# Reading a nanobody interface with Cse2/CasB

How can one small protein satisfy a surface that mixes greasy side chains with both kinds of charge? This site on the bacterial type I-E CRISPR-associated protein Cse2/CasB sets tryptophans and isoleucines among acids and arginines. A binder must cover the former without stranding the latter.

Target: MNTPESRWPSAQVPALARALADPHFSNGERAALKRMGLEGPAPLALHRFILRQVEETWQGEHWTPRWRALICALAIQRDGGFDPSRPWGQALAEARFAESRLERLLAAQGDTQLTLALRAARQLAAKGIACDWRQLADLIFSSDPEIRERINTRIARDYYCNLKKD

Starting nanobody: QVQLQESGGGLVQAGGSLRLSCAASRSDVIIVITNWYRQPPGMQRELVATITLGGVTSYADSVKGRFTISRDRARNTVYLQMNSLKPEDTGVYYCNAIEYDFDTYDSTNYWGQGTQVTVSS

Numbering runs sequentially along each chain, not by an antibody scheme. All structures and outcomes here are computed predictions, and real binding may differ. Each trial is compared with the parent, the best design so far. Residues are the nanobody's unless marked as the target's.

## Trial 1: Gly54 to Phe, Tyr105 to Val

Q: Gly54 in CDR2 grazes target Ser143 and Asp144, while Tyr105 in CDR3 rests on target Arg134. What if one grows and the other shrinks?

A: The design ranks far lower, with no reliable pose to inspect. Crowding at 54 or lost packing at 105 could be responsible.

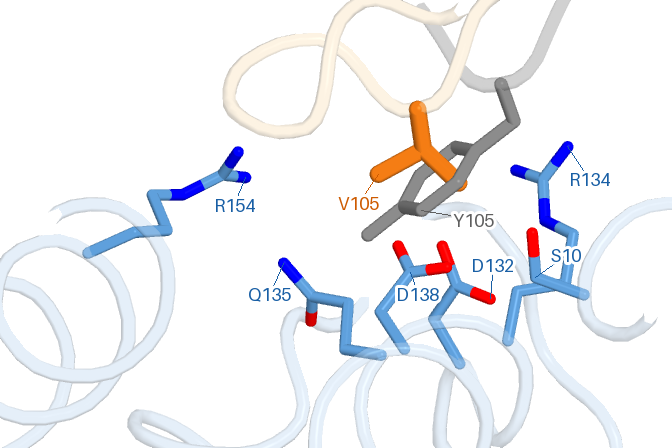
Tyr105 to Val near target Arg134 and Asp138, with the old side chain gray, the new orange and target residues blue. Dashes in these pictures mark polar contacts in a single prediction; the text follows the consensus of the predictions, so the two can differ.

## Trial 2: Tyr105 to Gly, Ser107 to Tyr

Q: Tyr105 lies on target Arg134; Ser107 skims target Arg7, Trp8 and Ala11. Can the ring move along CDR3?

A: Predicted binding is far worse. Tyr107 meets target Arg7 and Ala11, but Gly105 holds nothing steadily, and Asp103 loses its salt bridge to target Arg154. The loop may need support at 105.

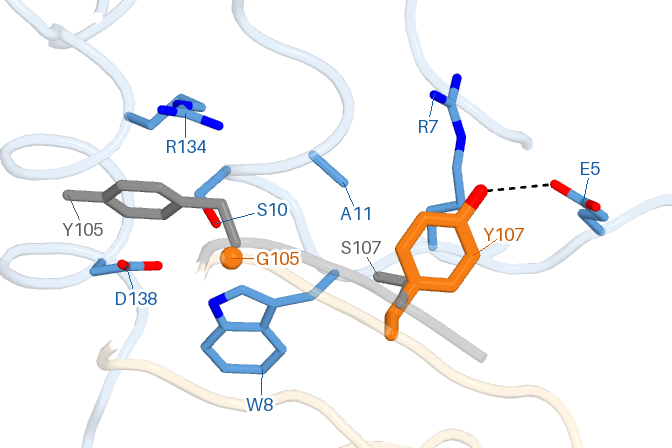
Tyr105 to Gly and Ser107 to Tyr, with target Arg7, Ala11 and Arg134.

## Trial 3: Tyr100 to Ile, Ser107 to Asp

Q: Tyr100 in CDR3 covers target Trp8 and hydrogen-bonds to target Asp138, while Ser107 makes only glancing contact. How do a branched hydrocarbon and an acid fare?

A: They rank far lower, and the placement is uncertain. Isoleucine offers neither ring nor hydrogen bond, a possible cause.

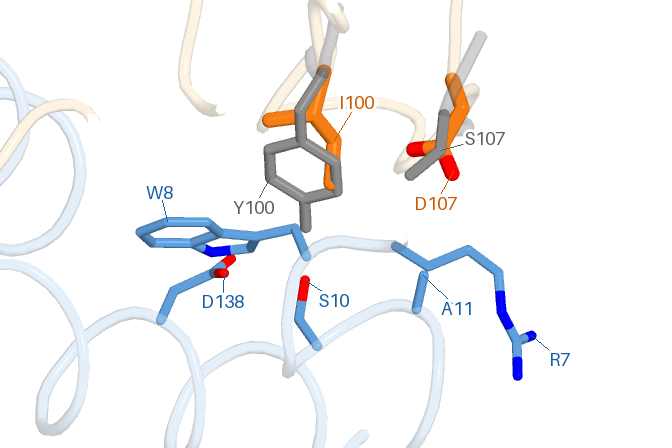
Tyr100 to Ile and Ser107 to Asp, with target Arg7, Trp8 and Asp138.

## Trial 4: Thr52 to Asn, Ser107 to Pro

Q: Thr52 in CDR2 sits against target Trp58 and Trp63; Ser107 brushes target Trp8. What do an amide and a proline bring?

A: The design is predicted to bind far worse, without a dependable pose. Asparagine may suit the tryptophans poorly, or proline may distort CDR3.

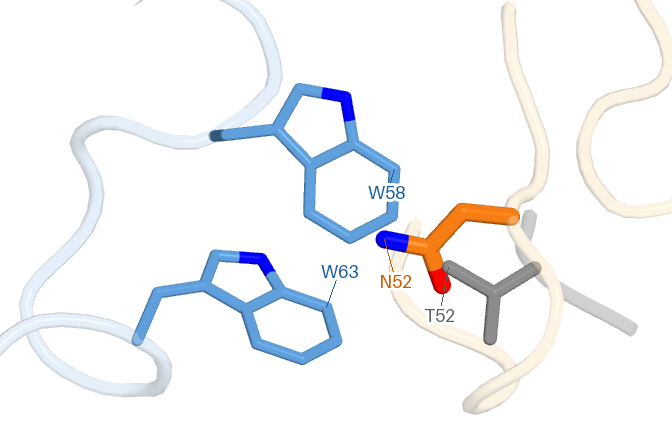
Thr52 to Asn, with target Trp58 and Trp63.

## Trial 5: Ser58 to Asp, Tyr100 to His

Q: Ser58 in CDR2 hardly reaches target Thr57, whereas Tyr100 engages target Trp8 and Asp138. What follows from an acid and a smaller ring?

A: The pair ranks higher and becomes the parent. His100 stays on target Trp8 and hydrogen-bonds to target Ser10, which Tyr105 now also touches. Asp58 only grazes target Gly60 and Trp63. A compact polar ring may fit well, though neither swap is tested alone.

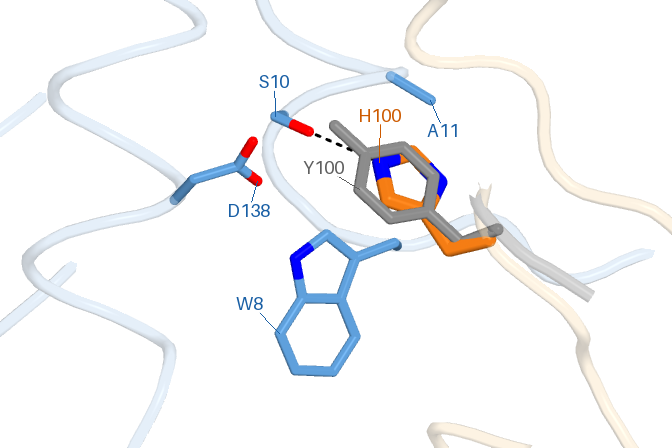
Tyr100 to His, with target Trp8, Ser10 and Asp138.

## Trial 6: Ile33 to Val, Leu53 to Ser, Ile98 to Val

Q: Ile33 in CDR1 contacts target Trp58, Leu53 in CDR2 target Asp144, and Ile98 in CDR3 target Ser6. What if all three shrink?

A: Predicted binding improves, and all three carry forward. The valines keep those contacts, Ser53 hydrogen-bonds to target Asp144, and Thr52 regains a contact with target Trp58. Giving the acid a polar partner plausibly contributes.

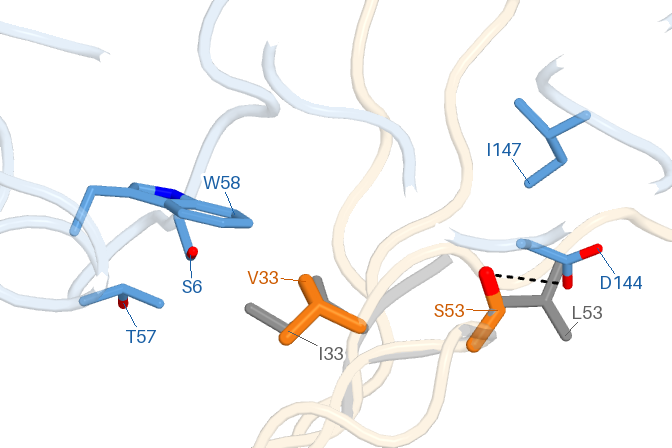
Leu53 to Ser and Ile33 to Val, with target Trp58 and Asp144.

## Trial 7: Asn96 to Glu, Ser107 to Asp

Q: Asn96 in CDR3 barely meets target Ser6. Ser107 now touches target Arg7 and hydrogen-bonds to target Trp8's backbone. Do two acids matter?

A: The rank is about the same, so the parent stays. Glu96 hydrogen-bonds to target Ser6 and Asp107 keeps the backbone bond, but framework residues Tyr37 and Arg45 leave target Pro4. Gains and losses may cancel.

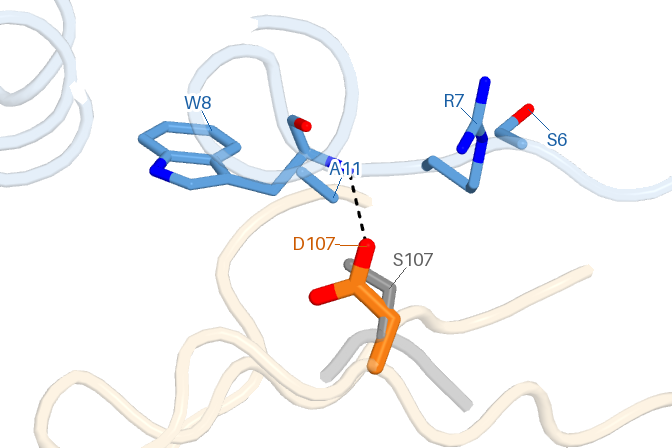
Ser107 to Asp, with target Arg7 and Trp8.

## Trial 8: Ser53 to Met, Asp58 to Thr

Q: Ser53 hydrogen-bonds to target Asp144; Asp58 skims target Gly60. What does reducing their polarity do?

A: Predicted binding hardly changes. Met53 lies against target Asp144 and Ile147, while Thr58 remains peripheral. Added packing perhaps offsets losing both the hydrogen bond and framework Arg73's salt bridge to that acid.

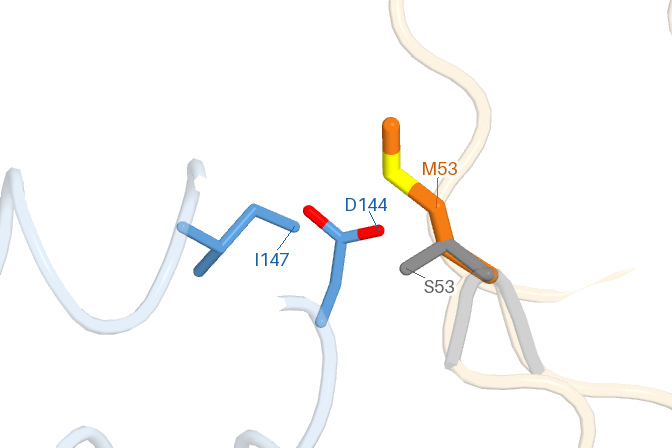
Ser53 to Met, with target Asp144 and Ile147.

## Trial 9: Ile30 to Val, Ser53 to Arg, Tyr105 to Arg

Q: Ile30 in CDR1 touches target Ile147, Ser53 bonds to target Asp144, and Tyr105 spans target Ser10, Arg134 and Asp138. How do a trim and two positive charges fare?

A: They rank level with the parent. Arg53 pairs with target Asp144 and Glu146, and Arg105 with target Asp132. However, Arg105 also approaches target Arg134 and Arg154, and Val30 loosens its contact, possibly cancelling the benefit.

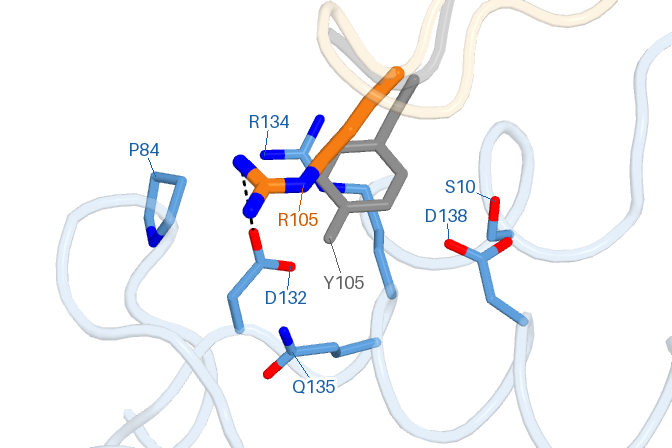
Tyr105 to Arg, with target Asp132, Arg134 and Asp138.

## Trial 10: Gly54 to Ala, Ser107 to Ile

Q: Gly54 borders target Ser143 and Asp144; Ser107 bonds to target Trp8's backbone. What does extra hydrocarbon do?

A: The design ranks lower. Ala54 contacts both neighbours and Ile107 meets target Arg7, Trp8 and Ala11, but the backbone bond disappears and Phe102 leaves target Trp8. The added bulk may displace better contacts.

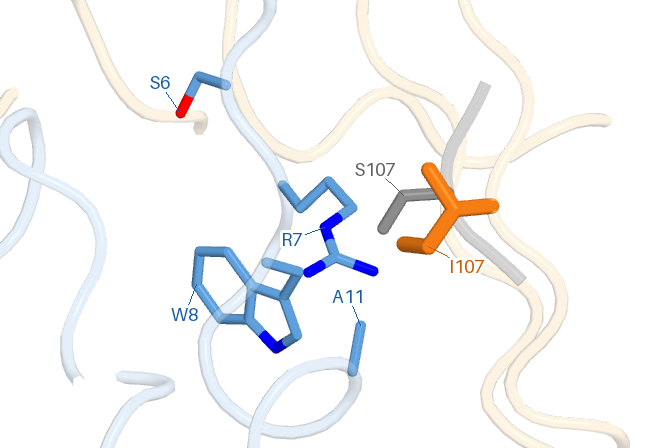
Ser107 to Ile, with target Arg7, Trp8 and Ala11.

## Trial 11: Gly54 to Leu, Ser107 to Leu

Q: And with leucine replacing both Gly54, near target Ser143, and Ser107, against target Arg7 and Trp8?

A: Predicted binding is far worse. Leu54 touches target Ser143, but Ser53 loses target Asp144. Leu107 contacts target Arg7 and Ala11 without the backbone bond. Both swaps may trade polar anchors for bulk.

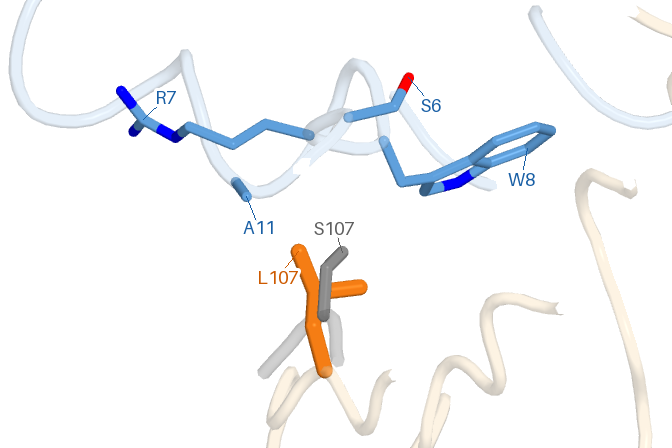
Ser107 to Leu, with target Arg7, Trp8 and Ala11.

## Trial 12: Val33 to Tyr, Thr50 to Leu, Phe102 to Asn

Q: Val33 touches target Trp58, and Thr50 in CDR2 grazes target Thr57. Phe102 in CDR3 nestles among target Trp8, Asp138, Ile147 and Ile151. What if bulk shifts between loops?

A: The rank barely moves. Asn102 gives up target Trp8 and Ile147 but hydrogen-bonds to target Asp138. Tyr33 spreads across target Ser6, Arg7, Trp8 and Trp58, and Leu50 meets target Thr57, perhaps compensating.

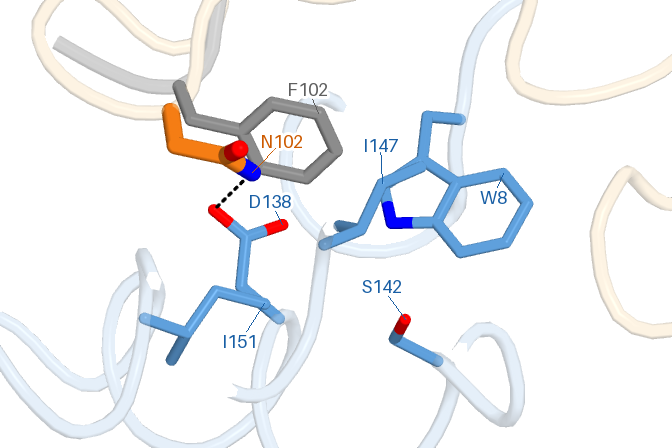
Phe102 to Asn, with target Trp8, Asp138, Ile147 and Ile151.

## Trial 13: Gly54 to Ser, Asp103 to Thr, Tyr105 to Pro

Q: Gly54 sits near target Asp144, Asp103 in CDR3 pairs with target Arg154, and Tyr105 spans target Ser10, Arg134 and Asp138. How do three compact replacements fare?

A: They rank far lower. Thr103 cannot form the salt bridge, and Pro105 retains only target Arg134. Ser54 contacts target Ser143 and Asp144, while Ser53 loses its hydrogen bond. Any of these could matter.

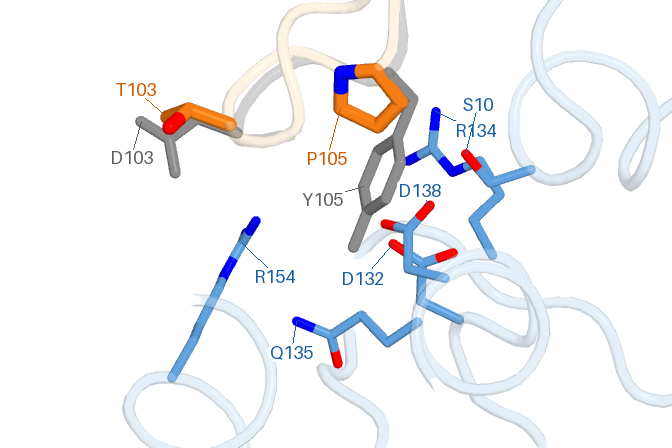
Tyr105 to Pro and Asp103 to Thr, with target Arg134 and Arg154.

## Trial 14: Ser53 to Val, Tyr105 to Leu

Q: Ser53 bonds to target Asp144; Tyr105 covers target Ser10, Arg134 and Asp138. What do aliphatic side chains offer?

A: The design is predicted to bind worse. Val53 packs against target Asp144 and Ile147, while Leu105 keeps only target Arg134. Asp103 loses its bridge to target Arg154, again suggesting that 105 supports the loop.

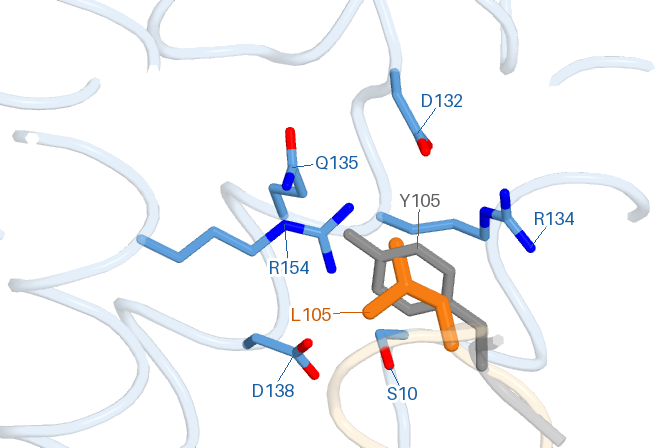
Tyr105 to Leu, with target Ser10, Arg134 and Asp138.

## Trial 15: Ser53 to Lys, Val56 to Glu

Q: Ser53 bonds to target Asp144, and Val56 in CDR2 leans on target His62 and Trp63. What happens with opposite charges here?

A: This design ranks higher and becomes the parent. Lys53 forms a salt bridge with target Asp144. Glu56 keeps valine's contacts, hydrogen-bonds to target His62 and Ser143, and pairs with target Arg66. Matched charges probably help, though credit cannot be divided.

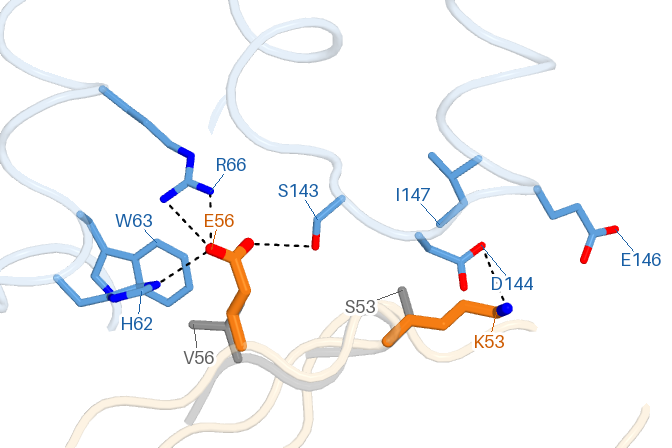
Val56 to Glu and Ser53 to Lys, with target His62, Arg66, Ser143 and Asp144.

## Trial 16: Asp58 to Tyr, Ser107 to Gln

Q: Asp58 now touches target His62 and hydrogen-bonds to target Trp63; Ser107 holds target Arg7 and Trp8. How do larger polar residues fare?

A: Predicted binding is worse. Gln107 preserves the bond to target Trp8's backbone, but Tyr58 touches only target Gly60, and Thr52 leaves target Trp58. A loosened CDR2 is a plausible cause.

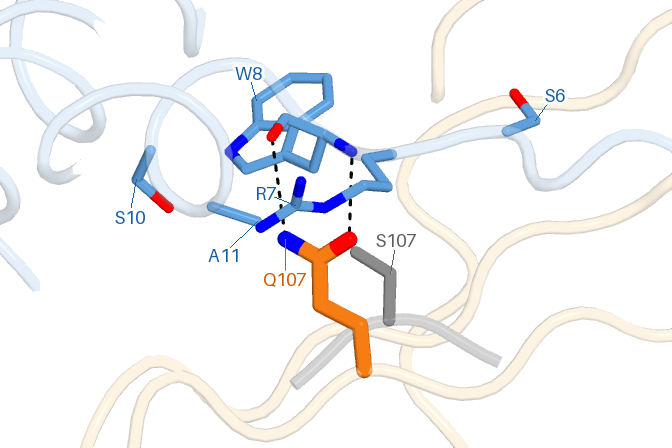
Ser107 to Gln, with target Arg7, Trp8 and Ala11.

## What the target wants

The best design comes from trial 15 and ranks far higher than the start, with a confidently predicted interface. It carries Val33, Lys53, Glu56, Asp58, Val98 and His100.

Final nanobody: QVQLQESGGGLVQAGGSLRLSCAASRSDVIIVVTNWYRQPPGMQRELVATITKGGETDYADSVKGRFTISRDRARNTVYLQMNSLKPEDTGVYYCNAVEHDFDTYDSTNYWGQGTQVTVSS

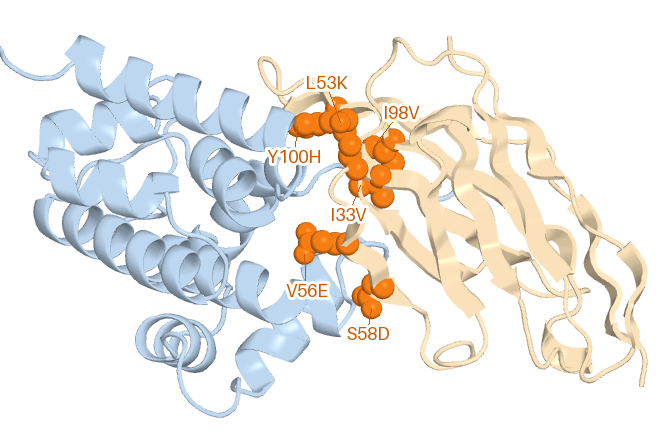
The whole final complex, with the target pale blue, the binder pale orange and changed side chains as orange spheres.

In CDR2, the predictions favor matched polar partners: Lys53 for target Asp144, Glu56 for target Arg66 and His62, and Asp58 for target Trp63. Position 53 also tolerates other chemistries.

Around target Trp8 and Trp58, they favor nonpolar cover from Val32, Val33, Thr52 and Phe102, although Phe102 is replaceable when accompanied by other swaps. Framework residues Tyr37, Arg45 and Trp111 cover target Pro4.

In CDR3, they favor a polar ring at 100, an acid at 103 facing target Arg150 and Arg154, a long side chain such as tyrosine at 105, and a small hydrogen-bonding residue at 107.

Avoid replacing Gly54, shortening 105, or putting hydrophobic bulk at 107. Every such design ranks lower, though each carries more than one swap, so no single cause is established.